# Fitting a nanobody to a type III secretion protein

This site poses a problem of mixed chemistry: its helices present leucine, methionine and phenylalanine side chains among charged and polar groups, next to a polar N-terminal loop. A binder has to cover the greasy surface without stranding polar atoms away from water. The target is a type III secretion protein from Burkholderiales, and the binder is a nanobody (VHH).

Target sequence: MSSNQNPVLQSLRSLTKKFDASTDGIADFQRRQTNGEQPDPEEFTRLLSQQSVTHSAMNAQFSLLQKPLKTVLNETR

Starting nanobody: QVQLQESGGGLVQAGGSLRLSCAVSGITVSSNFMYWYRQAPGKQRELVAIILSGGVTLYADSAKGRFTISRDNTKNTVYLQMDNLKPEDTAVYYCNASSGSAHYWGQGTQVTVSS

Predicted structure:
């Protein structure tokens, strides 16, 4: 793997985009409520769930990033 | 030109605290992944903490509950608050950033924890 093609870092970048999207969605939901709209409360629940799942996935990727690739391969033998 | 400068290291007794700083220029800390690594004598450099561009923080097991990574976007600075320090935390601590395809390193700051 080249330094910029590390699959764990690529996953973390993708997960960051998903986390940011859920954050933006939550902010937009709150803005719509403040403006007198009545957005679907299940939309808020789904955004919070997405954020939680995404954060859990980030922790899993971090654990892989801590291990040298050689060590991880040896552990899977 | 991207530059990272660590400061705040020193000698501290076990159980004490230190706050490391990493002043960053040439890139924006809020738009990039920022890392703290450490390297003890004779050991491999190990990842301690990350703050992701969105602000999410992640920690090595050895750091959880004792260390806190944070940033100040107006000062373009990253911090590592280290509490309840132990002799095994003795190392050179490095700030690191990933921006696009490139990684940038500071020169490191020595932390020494005496028993």
């Amino acid at each position: 793997m080249s330094s910029n093609q590390n699959p764990v870092l690529q996953s973390l970048r993708s997960l960051t985009k998903k986390f940011d999207a859920s954050t933006d969605g939550i902010a937009d939901f709150q803005r719509r409520q403040t403006n007198g709209e009545q957005p679907d409360p299940e939309e808020f629940t789904r955004l919070l769930s997405q954020q939680s799942v995404t954060h859990s996935a980030m922790n899993a990727q971090f654990s892989l990033l801590q291990k040298p690739l050689k060590t991880v391969l040896n552990e899977t033998r | 030109q991207v530059q990272l400068q660590e400061s705040g290291g020193g000698l501290v007794q076990a159980g004490g605290s230190l706050r490391l700083s990493c002043a960053v220029s040439g890139i924006t800390v809020s738009s990039n992944f920022m890392y703290w690594y450490r390297q003890a004598p004779g050991k491999q450099r190990e990842l301690v903490a990350i703050i992701l561009s969105g602000g999410v923080t992640l920690y090595a097991d050895s750091a959880k509950g004792r260390f806190t990574i944070s940033r100040d976007n107006t000062k373009n600075t990253v911090y590592l608050q280290m509490d309840n320090l132990k002799p095994e935390d003795t190392a050179v601590y490095y700030c690191n950033a990933s921006s696009g395809s490139a990684h940038y390193w500071g020169q490191g700051t020595q932390v020494t924890v005496s028993s």

All structures here are computed, so every effect on binding is a prediction rather than a measurement. Numbering runs sequentially along each chain and follows no antibody scheme.

At the start, the binder's Phe33 in CDR1 rests on target Leu12, Arg13 and Thr16. Its CDR2 residues Ile50, Leu52, Val56 and Leu58, with framework Leu47 and Ala60, cover target Phe19, Met58, Asn59, Phe62 and Leu65. Each round edits the incumbent, the best design so far, and is compared with it.

## Round 1: Y59T

Y59T in CDR2 leaves predicted binding essentially unchanged. Tyrosine and threonine both only graze target Phe62, which suggests that the ring contributes little. The starting design remains the incumbent.

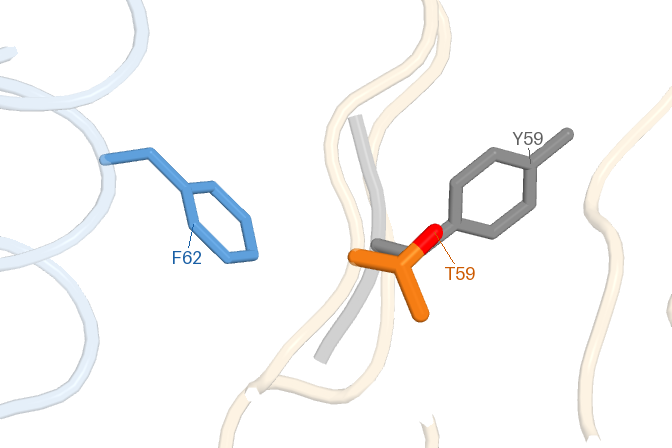
Y59T beside target Phe62, with the old side chain gray, the new one orange and the target blue. In every panel, a dashed line is a polar contact in that particular model; a bond that most other predictions lack is treated as absent in the text.

## Round 2: Y35F

With Y35F in CDR1, predicted binding is stronger. Binder Tyr35 only brushes target Leu9 and Leu65, whereas Phe35 settles against Leu9. Removing the hydroxyl probably suits this nonpolar neighborhood, and the edit is carried forward.

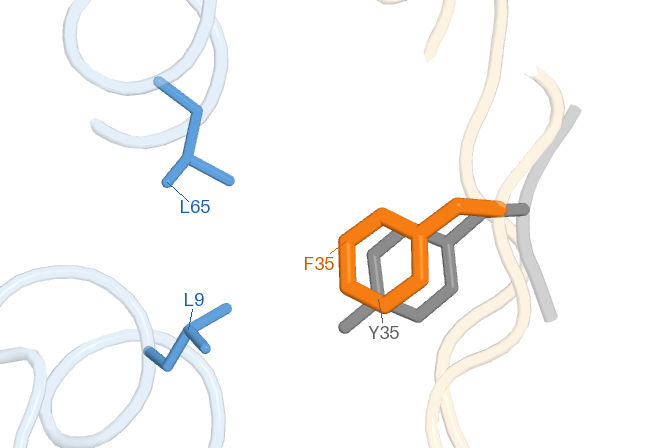
Y35F with target Leu9 and Leu65.

## Round 3: V29I and L58V

Pairing V29I in CDR1 with L58V in CDR2 brings a large predicted loss. Binder Val29 has no steady contact, while Leu58 lies against target Met58, Asn59 and Phe62. Valine may fit that surface poorly, but the variant cannot be placed reliably and neither edit is isolated. Both are dropped.

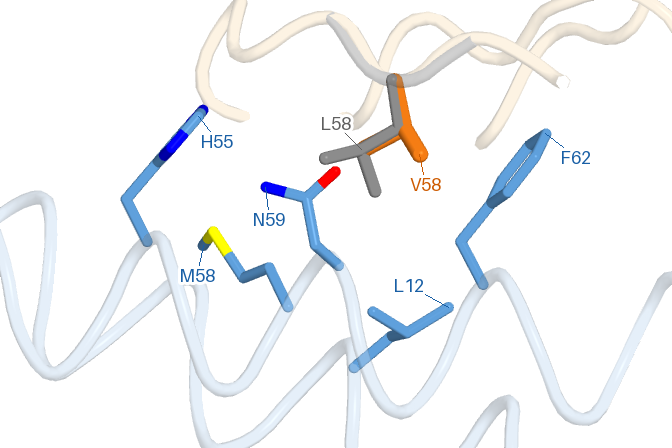
L58V laid onto the incumbent's pose, near target Met58, Asn59 and Phe62.

## Round 4: L58I and S98T

Predicted binding is much weaker with L58I and the CDR3 edit S98T, so the incumbent stays. Binder Ser98 has no stable partner at this stage. Isoleucine keeps leucine's volume but branches nearer the backbone, which may disturb the packing on target Met58 and Phe62. No dependable pose is available to confirm this.

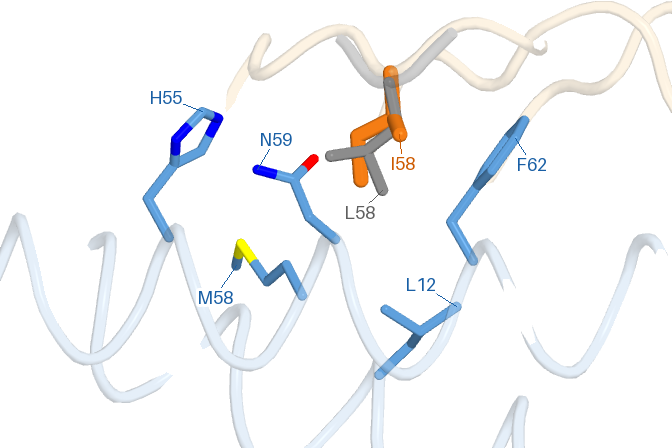
L58I among target Met58, Asn59 and Phe62.

## Round 5: L58I and S98M

L58I with S98M also gives a large predicted loss and is discarded. The binding geometry is again uncertain. The shared isoleucine is a plausible cause, though both pairs also remove the binder's Ser98.

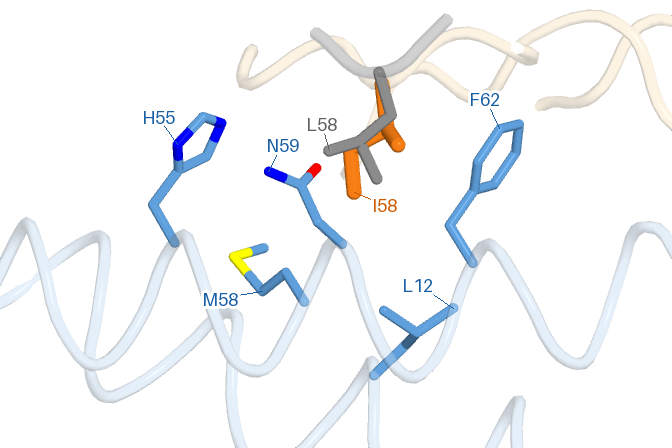
L58I with target His55, Met58 and Phe62.

## Round 6: F33Y and H103S

F33Y and the CDR3 edit H103S weaken predicted binding sharply, and neither is kept. The incumbent's Phe33 leans on target Leu12 and Arg13, while its His103 makes no lasting contact. An added hydroxyl could be costly to bury there, but the variant has no trustworthy pose.

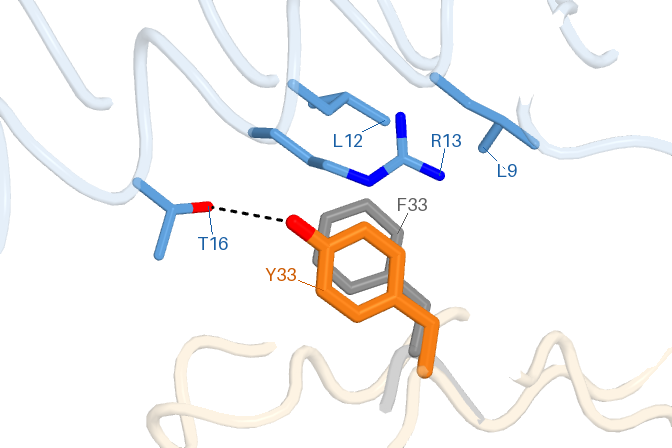
F33Y near target Leu9, Leu12, Arg13 and Thr16.

## Round 7: L58F and S98G

A large predicted loss follows L58F with S98G, and the incumbent stands. Phenylalanine adds bulk where leucine meets target Met58, Asn59 and Phe62, and glycine may loosen CDR3. With no reliable model of the complex, the cause stays open.

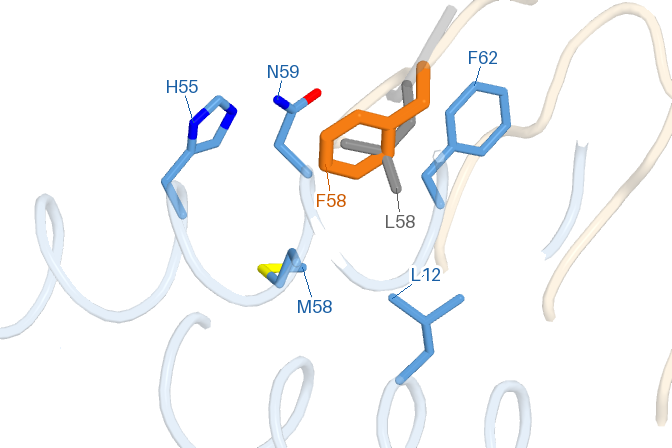
L58F beside target His55, Met58, Asn59 and Phe62.

## Round 8: L58V and S99T

Combining L58V with S99T in CDR3 makes predicted binding far weaker, so both are dropped. Binder Ser99 has no consistent contact, and the variant finds no clear placement. Valine now accompanies a loss with different partners, which points toward binder position 58.

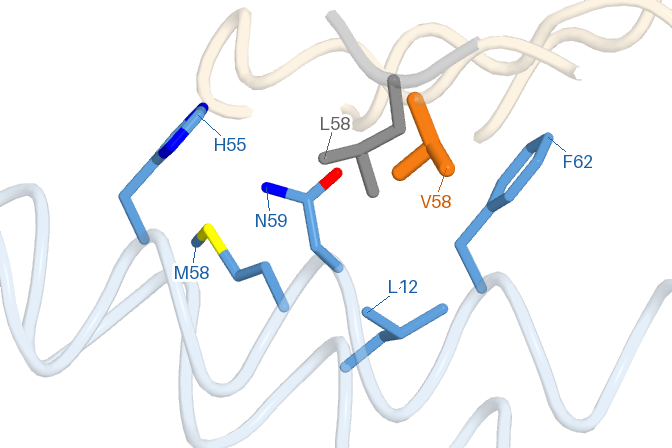
L58V overlaid on the incumbent's pose, with target Met58, Asn59 and Phe62.

## Round 9: S53V and L58H

The CDR2 edits S53V and L58H produce a large predicted loss and are set aside. Binder Ser53 only skims target Thr16, while histidine brings polar atoms to leucine's mostly greasy contact. That mismatch is conjecture, since the pose is unresolved.

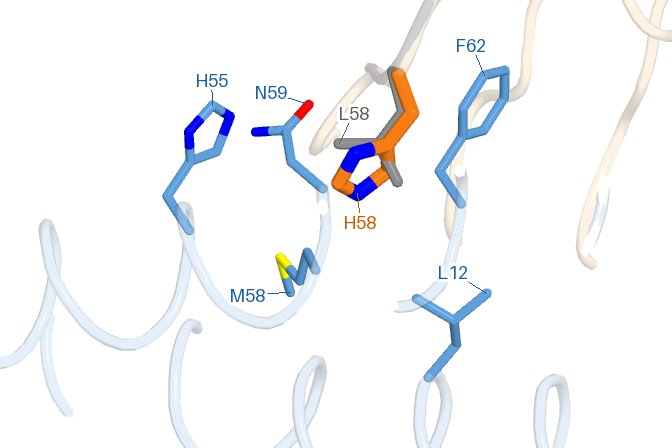
L58H laid onto the incumbent's pose, near target His55, Met58 and Phe62.

## Round 10: L58Q and S101H

Predicted binding falls steeply with L58Q and the CDR3 edit S101H, leaving the incumbent in place. Binder Ser101 lightly touches target Asn4. Glutamine's amide may be a poor substitute for leucine against target Met58 and Phe62, although no credible pose emerges to show it.

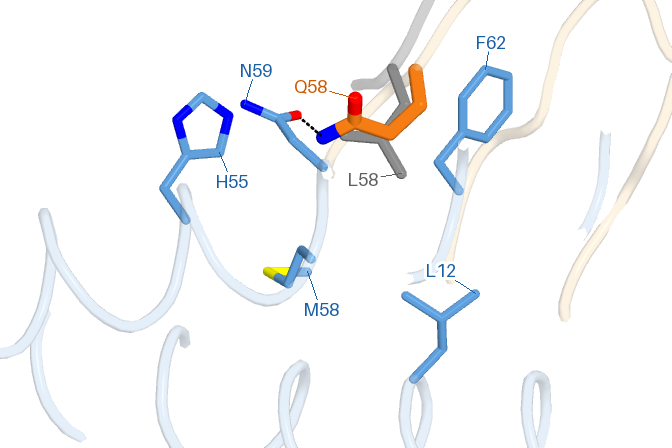
L58Q with target Met58, Asn59 and Phe62.

## Round 11: F33Y and S101T

F33Y with S101T is a large predicted loss and is not retained. The variant cannot be positioned with confidence. Both F33Y pairs fare alike, suggesting that the surface at target Leu12 and Arg13 prefers a ring without a hydroxyl.

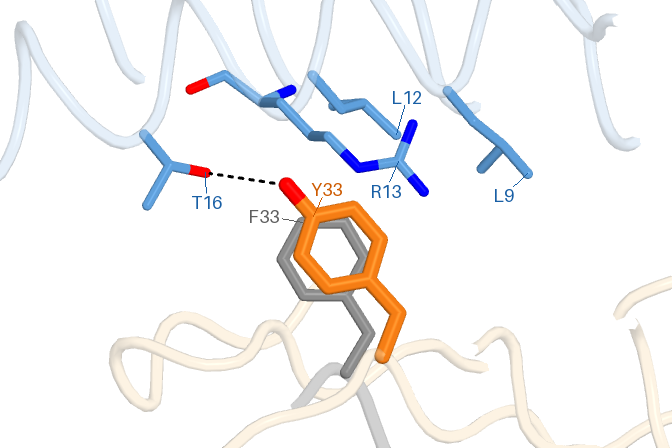
F33Y beside target Leu12, Arg13 and Thr16.

## Round 12: G54S and H103Y

G54S in CDR2 and H103Y together yield a predicted gain. Unlike histidine, binder Tyr103 packs against target Ser3 and Leu9 and hydrogen-bonds to Asn6. A ring with a polar tip seems well matched to this junction of loop and helix. Binder Ser54 adds a faint touch on target Phe19 to glycine's marginal contacts with Thr16 and Asp20. Neither edit is tested alone, and both enter the incumbent.

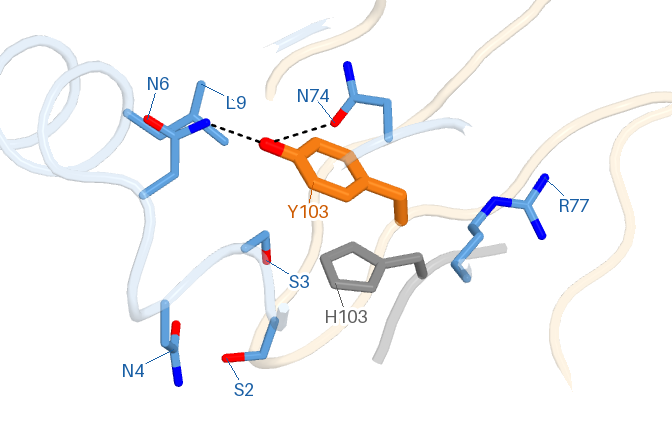
H103Y among target Ser3, Asn4, Asn6 and Leu9.

## Round 13: S98L and S101P

With S98L and S101P, predicted binding is much weaker, and the pair is rejected. In the new incumbent, Ser98 hydrogen-bonds to target Arg13, and Ser101 pairs backbone to backbone with target Ser3. Leu98 trades its bond for packing on target Ser3 and Leu9, while Pro101 retains a backbone hydrogen bond to Ser3. Binder Phe35 also loses its hold on Leu9. The added packing apparently cannot repay these changes.

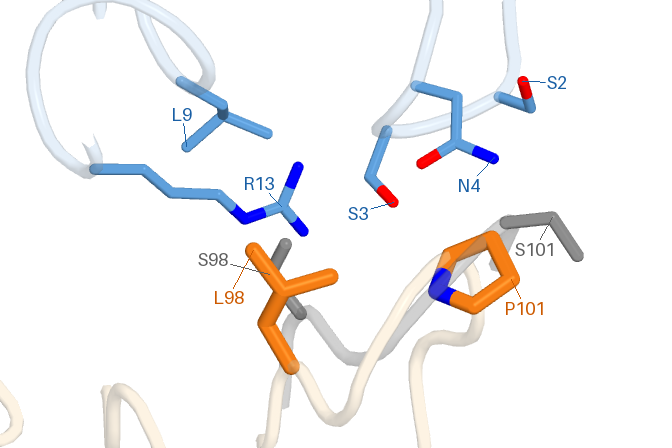
S98L and S101P with target Ser3, Asn4, Leu9 and Arg13.

## Round 14: I50K and Y59W

The CDR2 pair I50K and Y59W gives a large predicted loss, so the incumbent holds. Binder Ile50 presses on target Phe62, which Tyr59 hardly reaches. Burying lysine's charge could be costly, as could tryptophan's bulk, but the variant's placement is too uncertain to tell.

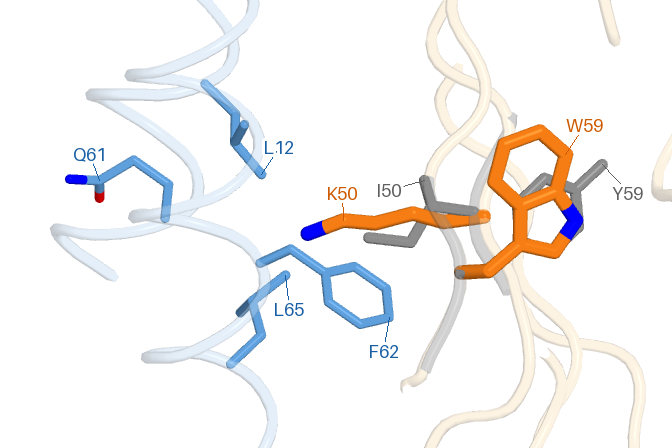
I50K and Y59W overlaid on the incumbent's pose, near target Gln61, Phe62 and Leu65.

## Round 15: S54Y and L58F

S54Y with L58F leaves predicted binding far weaker and is dropped. In place of serine's light contacts, binder Tyr54 packs against target Asp20 and Thr23 and hydrogen-bonds to Asp24. Binder Phe58 adds target His55 to leucine's contacts, and binder Ser53 gains a hydrogen bond to Asp20. However, binder Leu52 and Val56 lose target Met58, and binder Ala60 loses Phe62. The new contacts seem to come at the expense of the hydrophobic center.

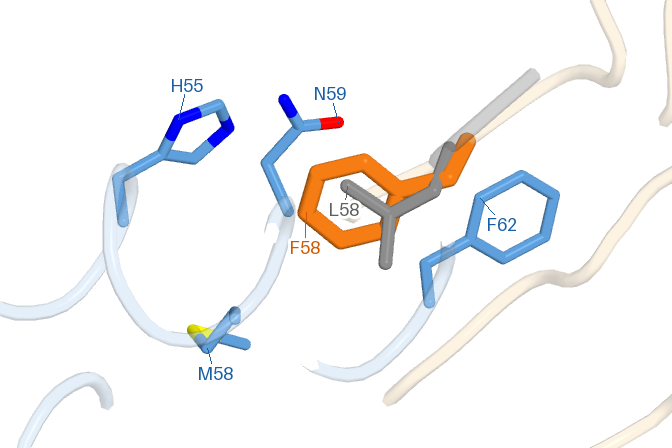
L58F among target His55, Met58, Asn59 and Phe62.

## Round 16: L52S

On its own, L52S in CDR2 causes a large predicted loss. Binder Leu52 covers target Met58, and the serine variant has no dependable pose. A small polar side chain probably cannot replace that hydrophobic contact, so leucine stays.

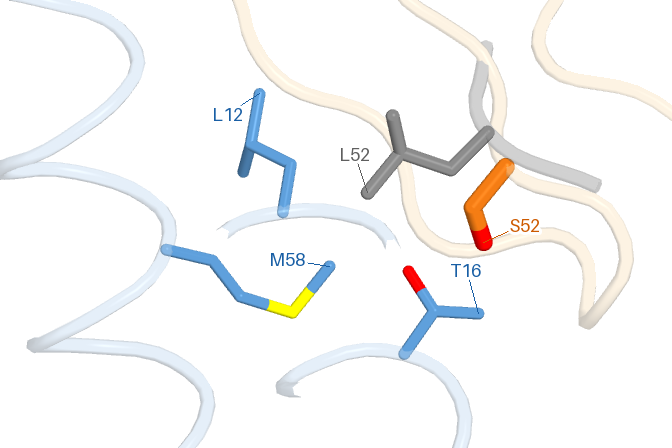
L52S near target Leu12, Thr16 and Met58.

## Round 17: L58F and S98D

Predicted binding is stronger with L58F and S98D, and both are carried forward. Where serine offers a hydrogen bond to target Arg13, binder Asp98 forms a salt bridge and a backbone hydrogen bond with it, and also bonds to target Ser3. Binder Phe58 keeps leucine's partners and reaches target His55. Elsewhere, binder Ser54 settles onto target Phe19, while binder Ala60 loses Phe62.

L58F accompanies large predicted losses in rounds 7 and 15, so its value appears to depend on context. Charge pairing plausibly helps here, but the two contributions are not separated.

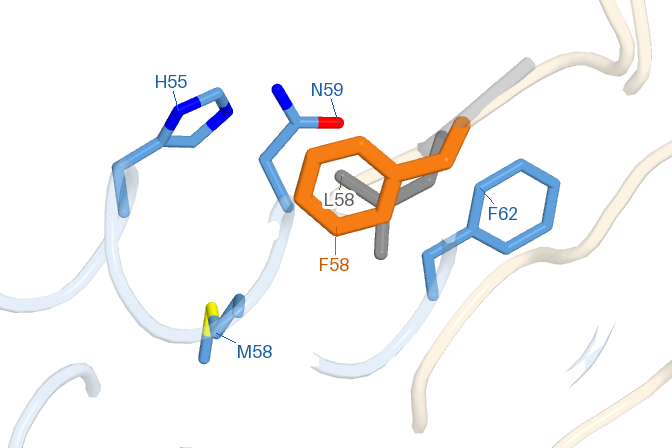
L58F with target His55, Met58, Asn59 and Phe62.

## Round 18: D98I

D98I alone brings a large predicted loss, and aspartate is retained. Isoleucine cannot reproduce the salt bridge to target Arg13 or any side-chain hydrogen bond, and no reliable pose emerges. This supports an important role for binder Asp98 in the incumbent.

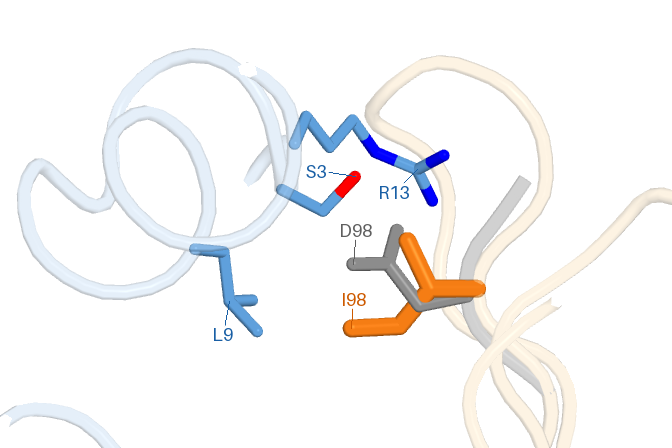
D98I laid onto the incumbent's pose, beside target Ser3, Leu9 and Arg13.

## The resulting design: Y35F, G54S, L58F, S98D and H103Y

The round 17 design is the best overall, with a confidently modelled interface and much stronger predicted binding than the start.

Final nanobody: QVQLQESGGGLVQAGGSLRLSCAVSGITVSSNFMFWYRQAPGKQRELVAIILSSGVTFYADSAKGRFTISRDNTKNTVYLQMDNLKPEDTAVYYCNADSGSAYYWGQGTQVTVSS

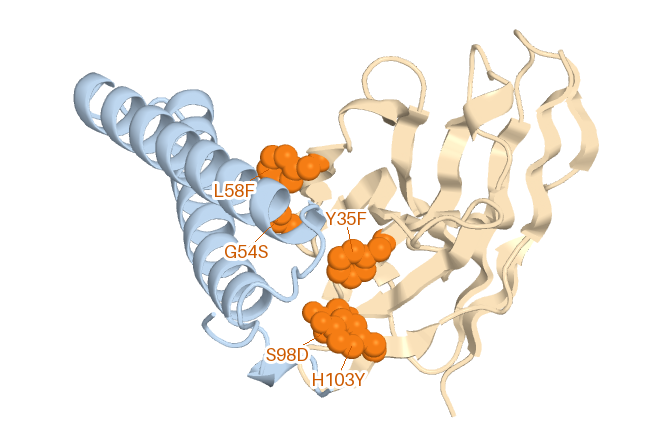
The final complex, with the target pale blue, the binder pale orange and side chains that differ from the start as orange spheres.

## What this target wants

The predictions favor a hydrophobic center. Binder Leu47, Ile50, Leu52, Val56 and Phe58 cover the patch formed by target Phe19, Met58, Phe62 and Leu65, with the most direct evidence for Leu52. Binder position 58 takes leucine or, alongside Asp98, phenylalanine. In CDR1, phenylalanine is favored over tyrosine at position 35, although its packing on target Leu9 is not evident in the final model. The same preference probably holds at position 33, against target Leu12, Arg13 and Thr16.

At the polar edge, the predictions favor aspartate at binder position 98, facing target Arg13, and tyrosine at 103, against target Ser3 and Leu9, together with a small serine at binder position 54. The backbone of binder Gly100 and Ser101 hydrogen-bonds to the target's N-terminal loop.

The predictions disfavor serine at binder position 52 and hydrophobic side chains at 98. On the less certain evidence of paired edits, they also disfavor lysine at 50, a bulky ring at 54, and β-branched or polar residues at 58. New peripheral contacts appear to be a poor trade for the packing around target Met58.